# Reshaping a minibinder for a serine hydrolase family protein

The target is a serine hydrolase family protein: MDRFLILHGWGGSDYPHWQSWLAGELAKEYGTVSFPLIHHPHHPNKSKWMSQFKKHLKNFKPTTVICHSLACTVWMALCEEGEIDEVERLLLVAPPSKHTDIKLLEQFFPHVLPKNLFAQEVQLVVSTNDPYLRLEEAHYLQNHFGCEMLILQDAGHINEKSGYGKWPWVLEWAKRDPSVVSEPI

The starting binder: SPTEEDAEMLLYALEEMLDDFENDDDVTEEDIQEFLDVYAQLEEKTGDDEEAEELLEQFLEIVQ

Structure prediction before any mutation:
């Protein structure tokens, strides 16, 4: 049975963000879902976020983890630490790079990329015009991890403001249905 | 826009920091400097924000 842990980035992923939409769709009939609010979503603390991620991983025991933005960065920091159990599937959407100019996020950057993402299957999803990740940096991540990568054209930071509320592709990815179109509704 | 999104996020960050300062946390020089840095970044993105100025006044009353 699939157990989905959905982890938001900086500022949370309240409705109508695709993560909030996805949590609702999965809960209807596809599996068990956890979509926790991480403490101080706008003023994150690296050690506290890492601790809360570990707590949810330990207590919920997900098969599938779905990260957006800063959550991708925290996941990688956990992988560098190496104190987490392997999951079946990992989705990393719009990971930010060390080139952000937001000072309160500096504690999360720069980091040595982990050797292992602690997942049997990894999907990376990026945008050609993400203000927080250059496309060449996305290719570097893909080459480093050897994972599948989906490149969305002009998807911004892949959030509600760039049109990513309802996103059929991510639901079908979670259900393992490859026939669905990658674009948002 | 990314600039408007960042400004909104920074305003909420100021609120979250202030909540910490009022209730449970010892305020260090690093905490003070971080609040001021976030405030300055918000001003750069939006100019004079009335809500942010109110938060700054509350902060200064706490740290004196």
């Amino acid at each position: 049975m699939d157990r989905f842990l959905i982890l938001h980035g900086w500022g949370g992923s309240d409705y109508p963000h695709w993560q909030s939409w996805l949590a609702g769709e999965l809960a209807k009939e596809y599996g068990t879902v956890s979509f926790p609010l991480i403490h101080h979503p706008h003023h994150p603390n690296k050690s506290k976020w890492m601790s809360q991620f570990k707590k949810h991983l330990k207590n919920f025991k997900p098969t599938t983890v779905i990260c957006h933005s800063l959550a991708c960065t925290v996941w990688m920091a956990l992988c560098e630490e190496g104190e987490i159990d392997e999951v079946e599937r990992l989705l990393l959407v719009a990971p930010p790079s060390k080139h952000t100019d937001i000072k309160l996020l500096e504690q999360f950057f720069p980091h040595v990329l982990p050797k292992n993402l602690f997942a049997q299957e990894v999907q990376l999803v990026v945008s050609t015009n993400d203000p927080y990740l250059r496309l060449e940096e996305a290719h570097y991540l893909q080459n480093h991890f050897g994972c599948e990568m989906l490149i969305l054209q002009d998807a911004g930071h892949i959030n509600e403001k760039s049109g990513y509320g309802k996103w059929p592709w991510v639901l079908e990815w979670a259900k393992r249905d490859p026939s669905v179109v990658s674009e948002p509704i | 826009s990314p600039t408007e999104e960042d400004a909104e996020m920074l305003l909420y960050a100021l609120e979250e920091m202030l909540d910490d300062f009022e209730n449970d946390d010892d305020v260090t020089e690093e905490d003070i400097q971080e609040f001021l840095d976030v405030y300055a970044q918000l001003e750069e993105k939006t100019g004079d924000d009335e809500e942010a100025e109110e938060l700054l006044e509350q902060f200064l009353e706490i740290v004196q």

All structures here were generated by computer, and every effect on binding is a prediction from them, not a measurement.

## The binder's first helix

The first candidate changed the binder with D6F, M9V and E16T, and its predicted binding trailed the starting design's by a wide margin. No reliable pose emerged. D6 had hydrogen-bonded to the target's Y132, M9 had rested against its W10, G11 and H42, and E16 had hydrogen-bonded to its H42 and H43. Phenylalanine cannot supply aspartate's bond, and valine and threonine are shorter than the residues they replaced, so any of the three could be responsible.

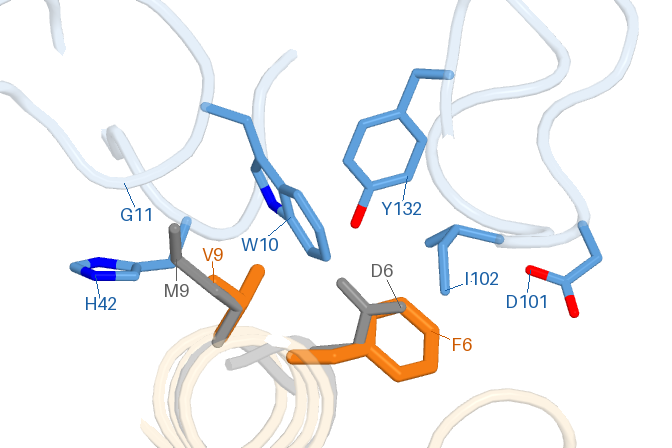
D6F and M9V laid onto the earlier pose near target W10, G11, H42 and Y132, with old side chains gray, new ones orange and target residues blue. Only one of the repeated predictions is pictured each time, with dashes for its possible hydrogen bonds; the text counts only contacts that most of the models share.

Next came P2L with Y12F, which the model suggested would leave recognition of the target about the same. Leucine gave up proline's contact with target P131 and only grazed target I102. Phenylalanine lay against target H42 as tyrosine had, suggesting that the hydroxyl was dispensable. The starting design stayed.

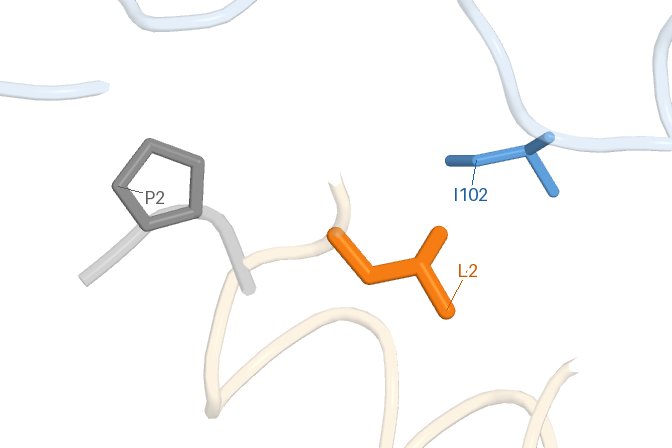
P2L beside target I102, with the old binder laid onto the new pose.

## The second helix and the patch around target W10

A candidate with M17Q, V38S and Q41I was predicted to bind far worse than the starting design, and had no dependable pose. M17 had leaned on target H43 and V38 on target L104, while Q41 had hydrogen-bonded to the backbone of target D101 and K103. Making two greasy side chains polar and a polar one greasy plausibly mismatched those partners.

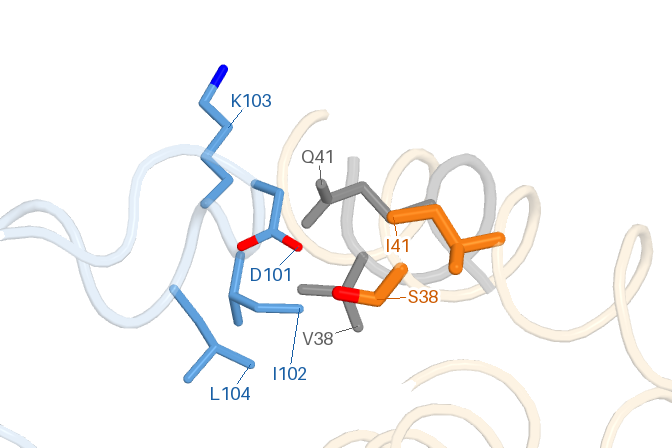
Q41I and V38S near target D101, I102, K103 and L104.

Introducing M9F and L42A was expected to raise binding, and this became the best design so far. F9 met the same target residues as methionine had, W10, G11 and H42, and the binder's D6 gained a contact with W10. A flat, rigid ring may fit better between a tryptophan and a histidine. Binder position 42 had no lasting target contact before or after, though an indirect contribution remains possible.

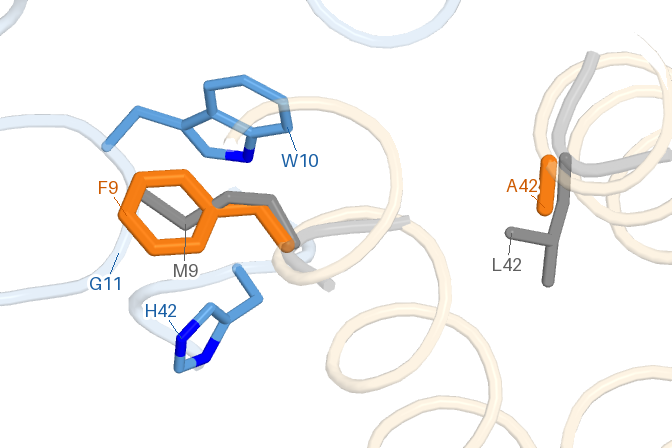
M9F and L42A, shown with target W10, G11 and H42.

## Polar contacts and ring packing along the helices

With E16Q and K45Q added, predicted affinity fell far below that of the best design so far, and the model found no convincing pose. E16 had nestled against target H40 and H42, hydrogen-bonding to the H42 side chain and the backbone of H42 and H43. K45 had formed a salt bridge with target D101. Glutamine removes the charge at both positions, probably weakening the first set of bonds and ruling out the salt bridge.

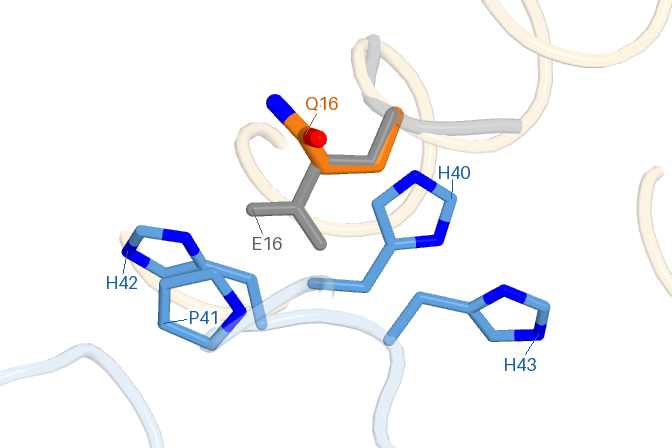
E16Q laid onto the earlier pose beside target H40, P41, H42 and H43.

Predicted binding by the P2M, F9L and E34S variant fell short of the best design so far. Leucine kept target W10 but no longer reached G11 or H42. Serine lost glutamate's hydrogen bond to target H43, and methionine traded target P131 for I102. The binder's E16 picked up extra contact with H43, apparently too little to compensate.

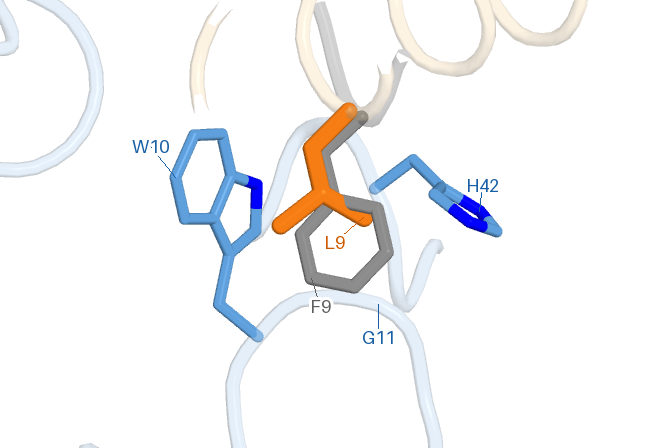
F9L with target W10, G11 and H42.

The model suggested that E5K, Y12A and D20V together would severely hinder recognition, and it settled on no clear pose. E5 had hydrogen-bonded to target N159 and touched K161, where a lysine would bring like charges together. Alanine removed most of the side chain lying on target H42, and valine could not replace D20's hydrogen bond to target H40.

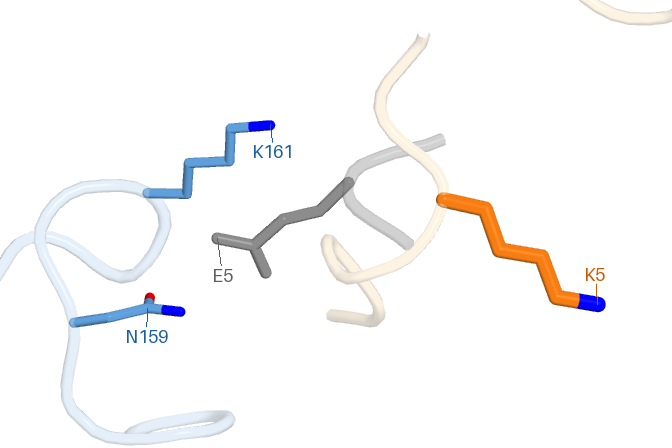
E5K near target N159 and K161.

Versus the best design so far, a candidate with Y12K, D31Q and V38I was predicted to bind better, and all three changes were carried forward. K12 still lay along target H42, so that contact did not require a ring. I38 stayed against target L104, where its extra carbon may improve the hydrophobic fit. Position 31 made no regular contact with the target either way. The partners were unchanged, so the contacts do not reveal which change helped.

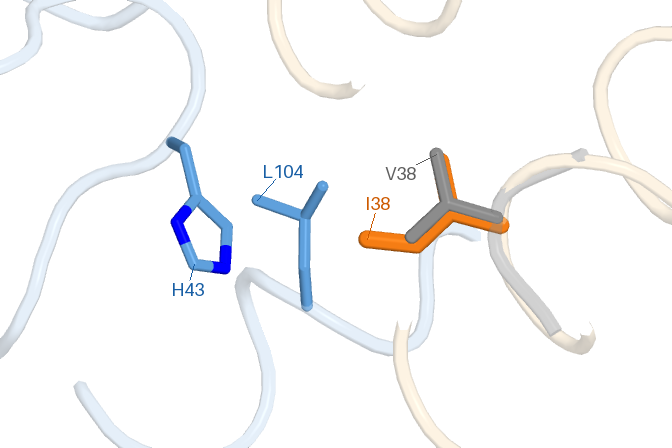
V38I with target H43 and L104.

## Binder position 6 and the third helix

Introducing D6I and E22A was expected to lower binding sharply. D6 had sat near the like charge of target D101, but it had also touched target W10 and I102 and hydrogen-bonded to Y132. Isoleucine kept none of this, and position 22 had no stable contact in either form. The binder shifted, with its D19 reaching target H40 and its D25 pairing with target K48, while its P2, A13 and E34 lost contacts.

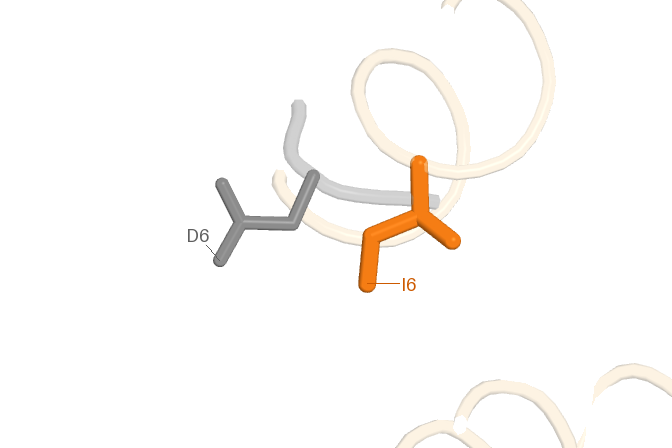
D6I with the old binder laid onto the new pose, and no target residue near enough to draw.

When D6I was paired with L55I, predicted affinity again dropped far below the best design so far. The binder took a different pose, with I6 lacking all of aspartate's contacts. Position 55, in the third helix, engaged the target neither before nor after. The shared change casts suspicion on D6I.

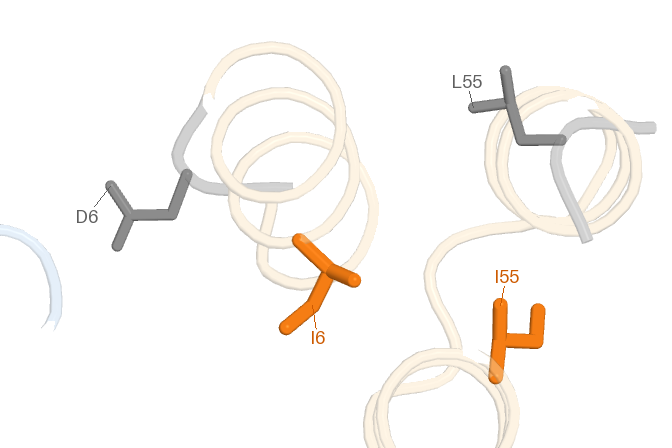
D6I and L55I with the old binder laid onto the new pose, and no target residue in drawing range.

Predicted binding by the D49T and L56M variant lagged far behind the best design so far. Neither the loop position nor the third-helix position held a target contact, yet the pose moved, separating binder P2 from target P131 and binder D6 from target I102. Direct contacts do not explain this, though the binder's own fold may have been disturbed.

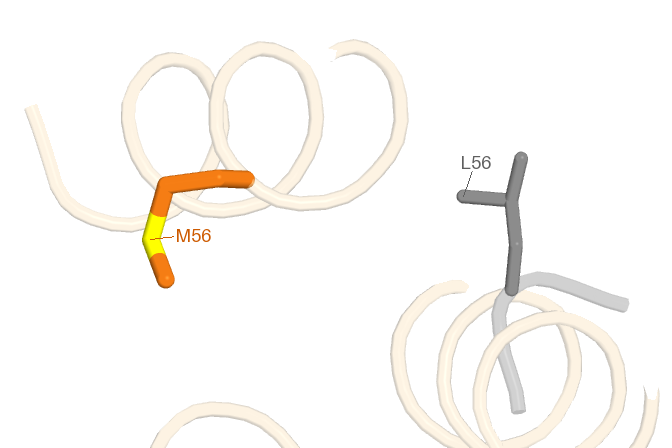
L56M with the old binder laid onto the new pose, and no target residue close enough to show.

The model suggested that D6I, E22A and F59Y would greatly hinder recognition. I6 again lost its partners, positions 22 and 59 had none to lose, and the binder shifted with the same gains and losses as for D6I and E22A alone. D6I was never tried by itself, but the pattern suggests that aspartate's bond to target Y132 helps hold the pose.

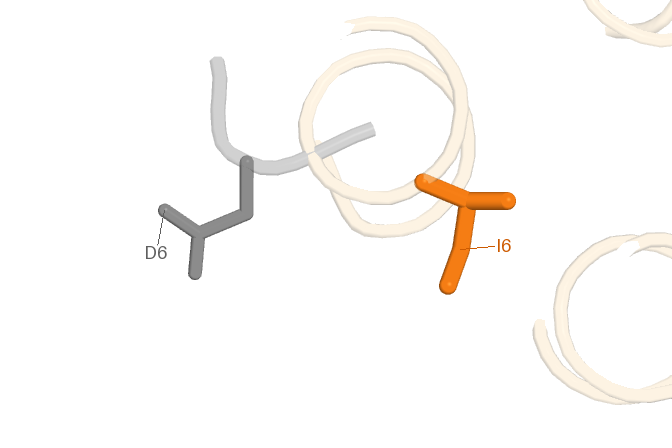
D6I with the old binder laid onto the new pose, without any target residue near enough to include.

## The target's histidine loop and its D101 loop

Versus the best design so far, a candidate with E16S and E34R was predicted to bind far worse. Both glutamates had hydrogen-bonded to the target's histidine loop. Serine merely brushed H42 and H43 there, and arginine H43 and P44. The binder's D20 gained a bond to H43, but its F9 slipped off target G11 and H42. Serine is probably too short, and arginine cannot accept hydrogen bonds as glutamate does.

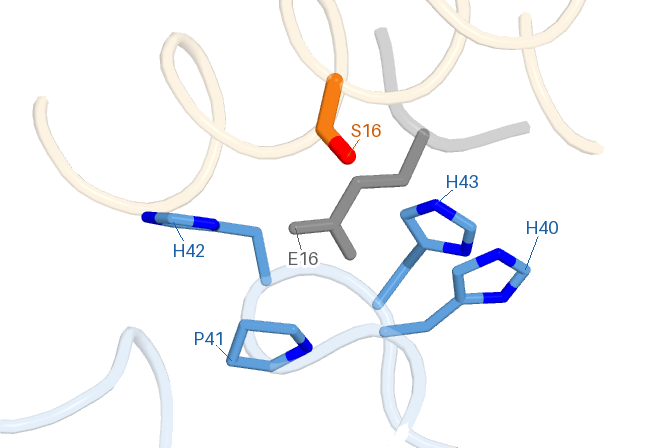
E16S beside target H40, P41, H42 and H43.

Introducing S1D and E34N was expected to lower binding. Position 1 had no persistent target contact with either residue, whereas N34 lost both the hydrogen bond and the packing that glutamate had made with target H43. That makes E34N the likelier cause: asparagine is shorter and uncharged.

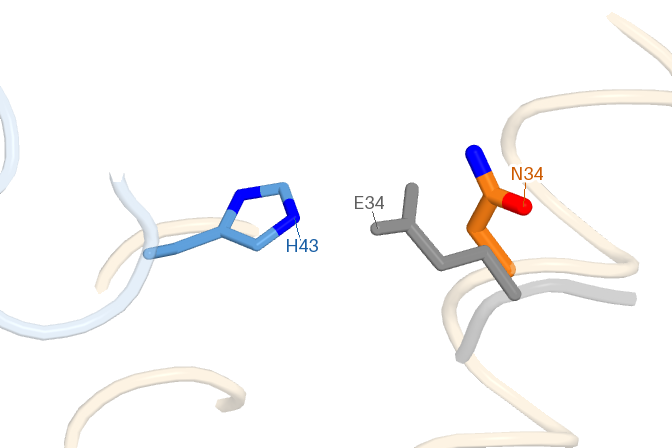
E34N near target H43.

With P2V, Q41H and L56M, predicted affinity decreased relative to the best design so far. Valine left target P131 and only skimmed target W10, D101 and I102. Histidine lost glutamine's bond to the D101 backbone and its contact with I102, and the binder's K45 lost its salt bridge to D101. Position 56 remained out of contact. Loosening the hold on this loop is a plausible explanation.

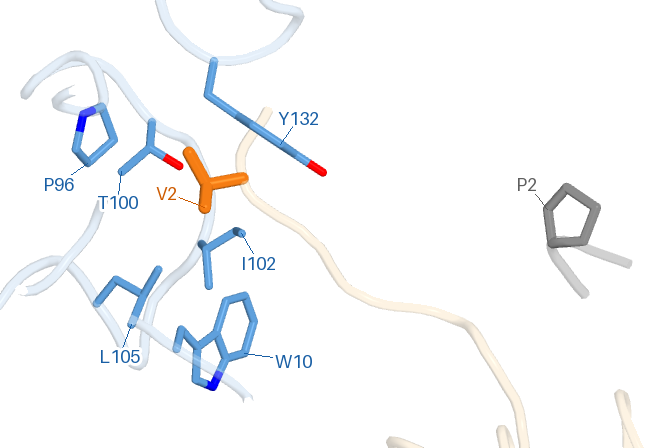
P2V near target W10, I102 and Y132, with the old binder laid onto the new pose.

## What this target wants

The best design overall carried M9F, Y12K, D31Q, V38I and L42A. It had a confidently modelled interface and was predicted to bind far better than the start.

Its sequence: SPTEEDAEFLLKALEEMLDDFENDDDVTEEQIQEFLDIYAQAEEKTGDDEEAEELLEQFLEIVQ

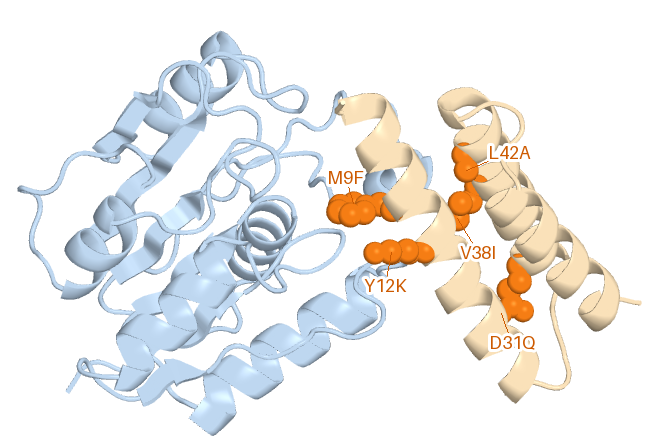
The final complex, with the target pale blue, the binder pale orange and side chains that differ from the start as orange spheres.

The predictions favor nonpolar packing held in place by well-positioned polar groups. Phenylalanine at binder position 9 spanned target W10, G11 and H42, and isoleucine at 38 met target L104. Position 12 accepted tyrosine, phenylalanine or lysine, all long enough to lie against target H42.

They also favor keeping the binder's E16 and E34 for hydrogen bonds to the histidine loop, D6 for target Y132, and Q41 and K45 for the backbone and charge of target D101. Every candidate that replaced one of these fared worse, although each carried other changes too.

The modelled results argue against shortening or neutralizing those glutamates, and against making position 6 hydrophobic simply because its aspartate sits near another. Changes away from the interface deserve care as well, since even those could move the predicted pose.